User: An isoleucine sits at the center of a helical patch on this target, an OmpA-like domain-containing protein from Pseudomonadota. How does a nanobody engage that patch?

Target: MNKLIQELRPVNIDAVQITGHTDRLGSPAYNAKLSQRRAEAVKIYLVQMGGIPTDKISATGVGAQQPVTMTSDCKGTHATRALITCLRADRRVEVEVMGSQQQP

Starting nanobody: QVQLVESGGGSVQAGGSLRLSCAASGVTSSILGMGWFRQAPGKQREFVAAINLLDDGTYYADSVKGRFTITRDNAKNTMYLQMDSLKPEDTAVYYCNALTRGSSGGMRDYWGQGTQVTVSS

Here is the predicted structure of the unmutated complex.
């Protein structure tokens, strides 16, 4: 998180889009709430530590709707240790910054 | 309307301690984060410490790490800043900040009036 703040310092920020994700384990309703909570936690961090105005940041949870792992590689429906480990990459928050670099 | 009231400021010798409090009232929705900022004369307001209530993380400016501790009493909507090993450089007006969910679902920020901390050598 500090690395993101350092990379943003020279940028004149127009907007920040934060997308929260879960793996497919758990109910859709639970995952929607969890992914939204993850995205909003990152937004709070950027506002508090990064000084970015709240109206320039969007935070959206999409639950498990956009996985990056393949079902053929991570098989099963029960939350075994192996499956939880296999799905780790789906448990993520993505941050997209739209802006221009600003010279001092 | 959310109101933040700071207390606990004062004067202390270098090496001493103070504990600041920030009580939030008028909260009609969830508090998402709380924090402390400070402003010394002739300087810009700077971040000191914060609690992110969605990830339960605490965060500190490098200049205060190891000396200041932020905590919160969930039942009372009150945040504290324990300030130990105070230095003259810590002299400033300390402001409480809160982030809440607004009525339209967005985030709103609120600020207290500030409390003076003076550290003499």
């Amino acid at each position: 998180m500090n690395k993101l703040i350092q990379e943003l310092r020279p940028v004149n920020i127009d907007a920040v889009q934060i997308t929260g994700h879960t793996d497919r384990l758990g109910s859709p309703a639970y995952n929607a709430k969890l992914s939204q909570r993850r995205a909003e936690a990152v937004k709070i961090y950027l506002v508090q530590m990064g000084g970015i105005p709240t109206d320039k940041i969007s935070a959206t949870g999409v639950g498990a709707q956009q996985p990056v792992t393949m079902t053929s590689d991570c098989k099963g429906t029960h939350a075994t240790r192996a499956l939880i480990t296999c799905l780790r990459a789906d448990r993520r928050v993505e941050v997209e910054v739209m802006g221009s670099q600003q010279q001092p | 309307q959310v109101q933040l009231v700071e207390s606990g400021g004062g004067s202390v010798q270098a090496g001493g301690s103070l504990r600041l409090s920030c009580a939030a009232s008028g909260v009609t929705s969830s508090i998402l984060g709380m924090g402390w900022f400070r402003q010394a004369p002739g300087k810009q307001r700077e971040f000191v410490a914060a609690i992110n209530l969605l990830d339960d993380g605490t965060y500190y400016a490098d200049s205060v790490k190891g000396r200041f501790t932020i905590t919160r009493d969930n039942a009372k909507n009150t945040m504290y800043l324990q300030m130990d090993s105070l230095k003259p450089e810590d002299t400033a007006v300390y402001y409480c900040n809160a982030l809440t969910r607004g009525s339209s679902g967005g985030m709103r920020d609120y600020w207290g009036q500030g409390t003076q901390v003076t550290v003499s050598s």

Reply: All the structures and binding effects here are computed, not measured. Numbering runs sequentially along each chain, without an antibody scheme. The isoleucine is target I44, and binder L32, N52, L54, L99 and M107 surround it. To one side, binder R101 forms a salt bridge with target E40; to the other, binder F47 and Y59 cover target M49. Each variant is compared with the parent, the best design so far.

User: What does L32P/N52L do, in CDR1 and CDR2?

Reply: Predicted affinity decreases sharply, and no reliable pose emerges. Both original residues lie against target I44, and N52 hydrogen-bonds to the backbone of target A41. Leucine cannot make that side-chain bond, and proline may distort CDR1.

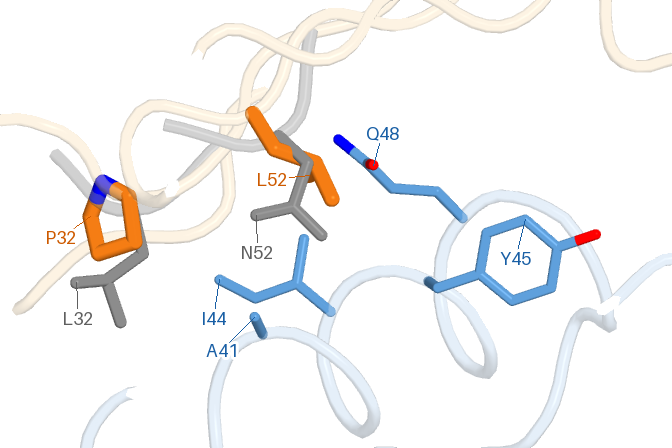
N52L and L32P on the parent's pose near target A41, I44 and Q48, with old side chains gray, new ones orange and target residues blue. Each close-up shows one of several predicted models, with close polar atoms joined by dashes; only those that persist from model to model count as bonds in the text.

User: And L32Y/L54V, in the same loops?

Reply: It is far inferior by the score, with no dependable placement. L54 normally spans target E40, A41 and I44, its backbone bonding to target R37. Valine may fall short there, or tyrosine may crowd I44.

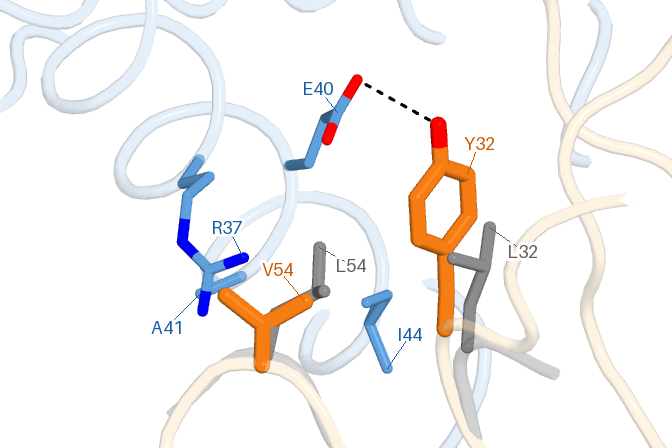
L54V and L32Y near target R37, E40, A41 and I44.

User: What about M34Y in CDR1 with A50Y/L54H/Y59R in CDR2?

Reply: The combination is expected to reduce affinity greatly, and its pose is uncertain. M34 grazes target Q48 and A50 rests on it, so tyrosines may not fit. Histidine and arginine also bring polarity where L54 meets target I44 and Y59 meets target Y45 and M49.

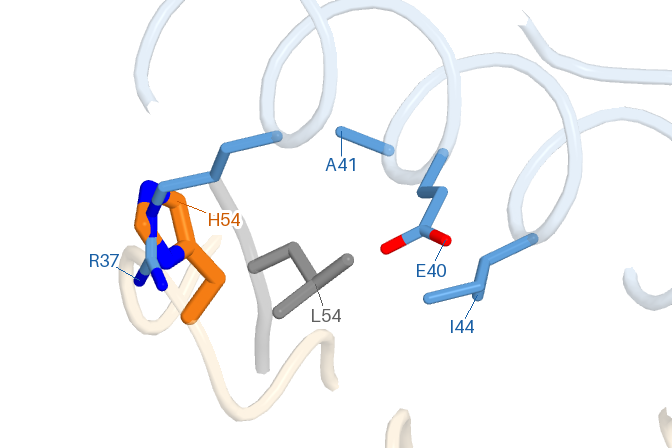
L54H on the parent's pose, near target R37, E40, A41 and I44.

User: How does M34S/N52Y fare?

Reply: Predicted affinity falls steeply. Without a trustworthy pose the cause is a guess, but a bulky ring probably cannot reproduce N52's bond to target A41, and serine may leave a cavity at 34.

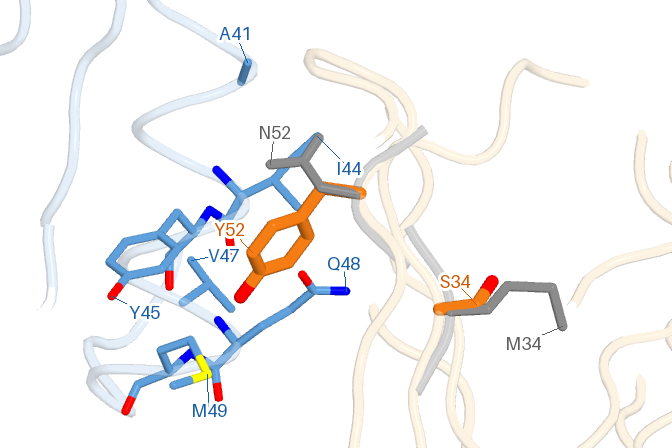
N52Y and M34S on the parent's pose, near target A41, I44 and Q48.

User: What about L54I with M107L in CDR3?

Reply: This variant is inferior by the score. I54 still covers target E40, A41 and I44 but loses the backbone bond to target R37, perhaps because branching near the backbone shifts the loop. L107 keeps methionine's contacts with target K43 and I44 and adds target T54, so the lost bond is the likelier cause.

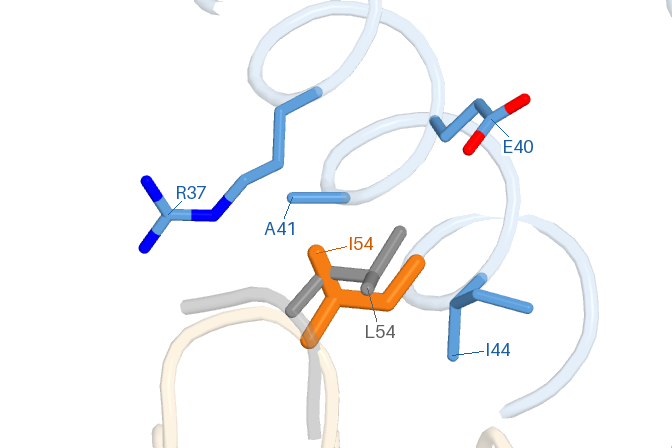
L54I beside target R37, E40, A41 and I44.

User: And L54D/D55H/L99S/M107V, across CDR2 and CDR3?

Reply: A large decrease in affinity is predicted, with no settled pose. Serine removes L99's hydrophobic cover over target I44, V47 and Q48, and valine shortens 107. Aspartate at 54 could also repel target E40. D55 only brushes target A41 in the parent.

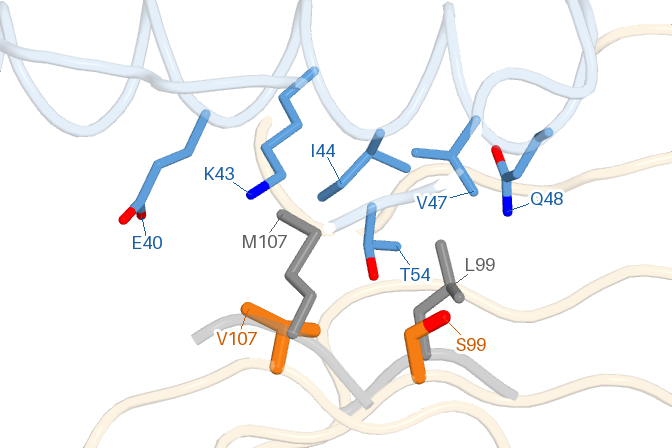
M107V and L99S on the parent's pose, near target K43, I44, V47 and Q48.

User: What happens with G33A in CDR1 and L53F in CDR2?

Reply: The pair is far inferior by the score and has no convincing pose. G33 merely skims target Q48, and L53 target R37, so contacts explain little; a change in loop shape is possible.

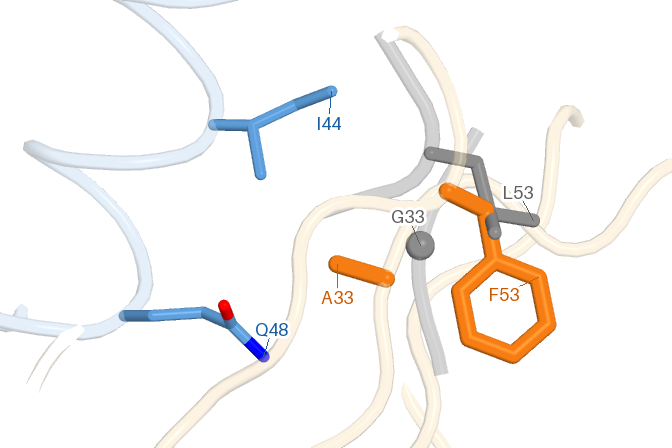
G33A and L53F, with target I44 and Q48.

User: What about M34L/M107W?

Reply: Predicted affinity increases, and this becomes the parent. W107 keeps target K43 and I44 and extends to target E40 and T54; its broad ring plausibly covers the helix better than methionine. Position 34 goes from grazing target Q48 to a backbone hydrogen bond with it. Either swap could contribute.

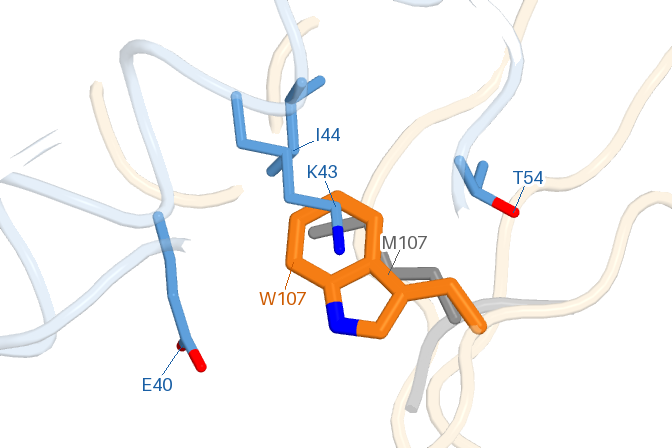
M107W against target E40, K43, I44 and T54.

User: What does G33S/N52G do?

Reply: It is expected to reduce affinity severely, leaving the pose unresolved. Glycine removes the side chain that bonds to target A41 and leans on I44, while serine adds a polar group near target I44 and Q48.

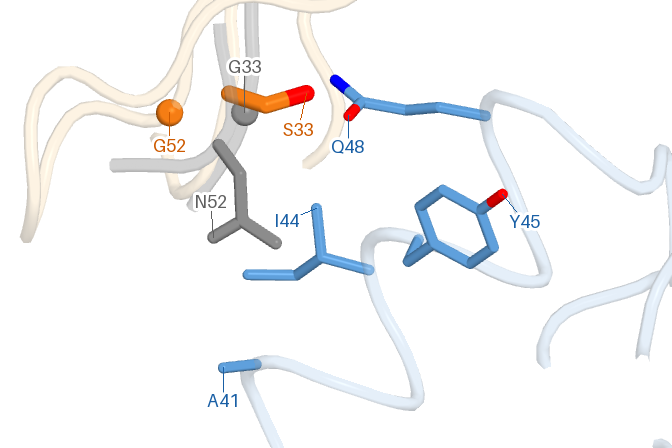
N52G and G33S on the parent's pose, near target A41, I44 and Q48.

User: And L54M/L99I?

Reply: Predicted affinity is essentially unchanged, so the parent stays. Flexible, hydrophobic methionine preserves leucine's contacts, including the bond to target R37. Position 99 keeps target V47 and trades I44 for Q48. Binder L53 gains a backbone bond to R37 while Y59 loses target M49, changes that may offset each other.

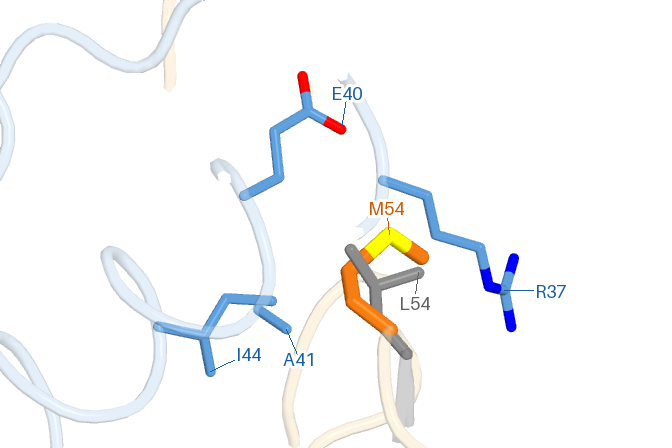
L54M against target R37, E40, A41 and I44.

User: What about G33A/L34M/W107M with D109N in CDR3?

Reply: By the score, it is much inferior. Restoring the methionines gives up L34's bond to target Q48 and W107's reach to target E40 and T54, which probably contributes. A33 and N109 touch the target only lightly. Around Q48, binder A50 and I51 lose their contacts, while N97 gains a hydrogen bond and L99 gains packing.

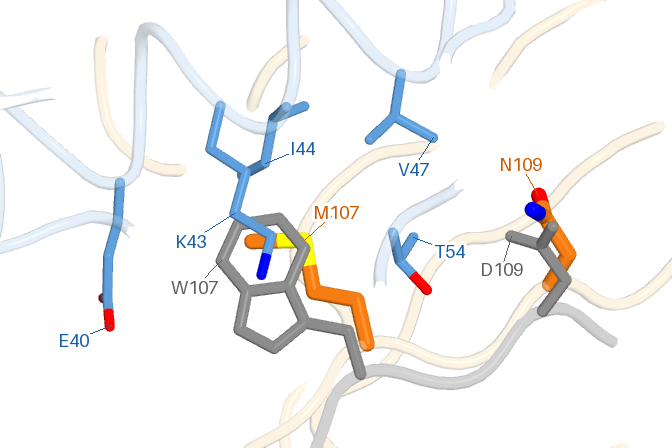
W107M and D109N near target E40, K43, I44, V47 and T54.

User: How does L32H/L54R compare?

Reply: Predicted affinity drops markedly, and no pose is credible. Both swaps put polar groups against hydrophobic target I44. Arginine might pair with target E40, but it also brings positive charge toward target R37.

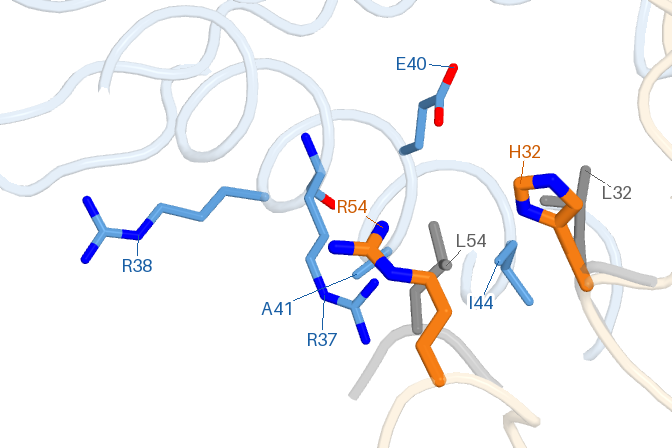
L54R and L32H on the parent's pose, near target R37, E40, A41 and I44.

User: What about Y59F/D109N?

Reply: This pair is expected to enhance affinity and is carried forward. F59 holds target Y45 and M49 without the hydroxyl, which suits that nonpolar surface. N109 sheds a charge and now brushes target V47 and T54. The backbone bonds from binder L34 and I51 to target Q48 give way to a bond from N97, and W107 gains a backbone bond to target T54. The N97 bond appears in both D109N variants, hinting at a link.

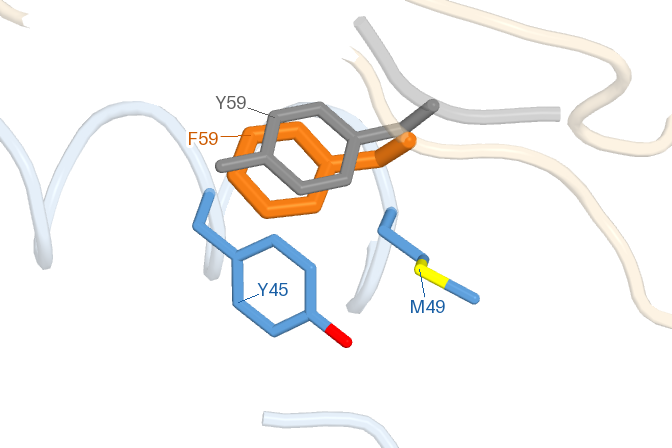
Y59F against target Y45 and M49.

User: And G102L/G106A, both in CDR3?

Reply: The score is about level, and the parent is retained. Neither position has a lasting target contact before or after, so the added side chains seem to have nothing to engage.

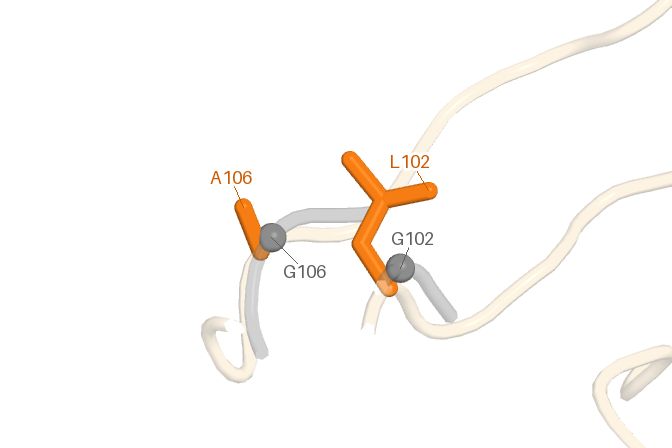
G102L and G106A, with no target residue close enough to draw.

User: What does G33H/N109F do?

Reply: Predicted affinity decreases greatly, with no reliable placement. G33 lies close to target I44 and Q48, and N109 to target V47 and T54. A ring at either position may be too large.

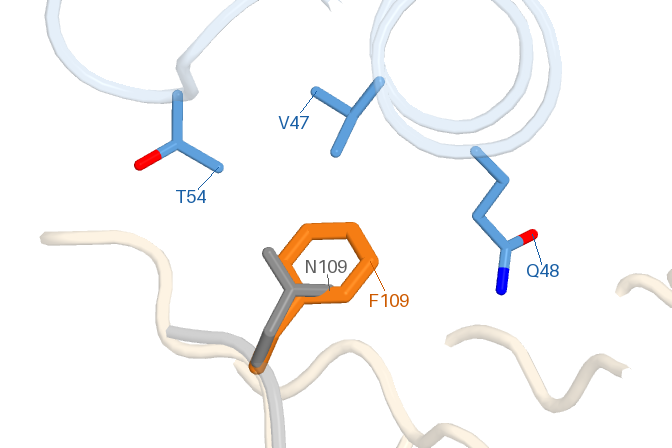
N109F on the parent's pose, near target V47, Q48 and T54.

User: What about L32G/G33A/G106A with T58I in CDR2?

Reply: It is superior by the score and becomes the parent. The contacts do not readily explain why: G32 largely lets go of target I44, A33 only skims target I44 and Q48, and I58 and A106 make no steady contact. Binder D55 settles onto target A41, but A50 leaves Q48 and W107 loses its bond to target T54. Perhaps glycine at 32 lets CDR1 accommodate A33, which earlier appears only in losing variants.

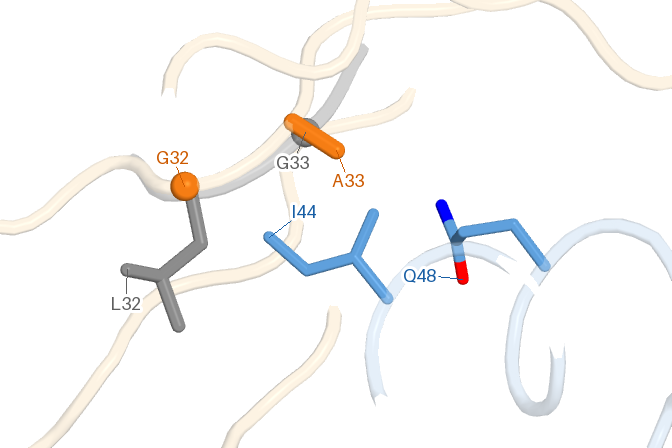
G33A and L32G beside target I44 and Q48.

User: And L53I/L99I?

Reply: This is expected to reduce affinity substantially, and the pose becomes uncertain. In the parent, L53 grazes target R37 and L99 covers target I44, V47 and Q48. L99I is tolerated earlier alongside L54M, so the trouble may be branching at 53 or the changed surroundings.

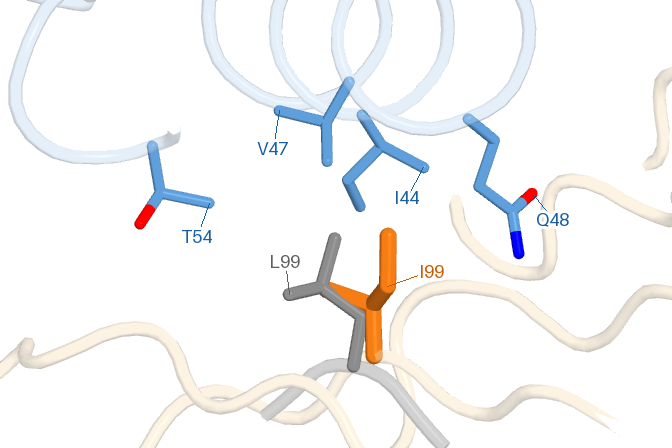
L99I near target I44, V47, Q48 and T54.

User: Which design is best overall?

Reply: The one carrying L32G/G33A/M34L/T58I/Y59F/G106A/M107W/D109N. It is far superior to the start by the score, and its interface is predicted with confidence.

Its sequence: QVQLVESGGGSVQAGGSLRLSCAASGVTSSIGALGWFRQAPGKQREFVAAINLLDDGIFYADSVKGRFTITRDNAKNTMYLQMDSLKPEDTAVYYCNALTRGSSGAWRNYWGQGTQVTVSS

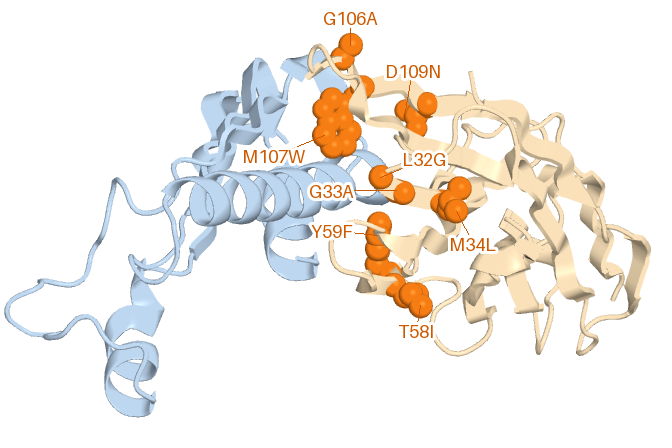
The final complex, with the target pale blue, the binder pale orange and side chains that differ from the start as orange spheres.

User: What does this target want from a binder?

Reply: The predictions favor hydrophobic cover around target I44: leucine or methionine at binder 54, leucine at 99 and tryptophan at 107. They also favor aromatic rings over target Q48 and M49, supplied by binder F47 and F59, with framework F37 joining on Q48. Polar anchors complete the interface: binder N52 to the backbone of target A41, the backbone of 54 to target R37, N97 to target Q48, and R101 to target E40, although R101 also sits near the like-charged R37.

Since swaps always come in groups, the cautions are inferences. The predictions favor keeping N52, keeping 32 and 33 free of rings, and avoiding charged, polar or beta-branched side chains at 54.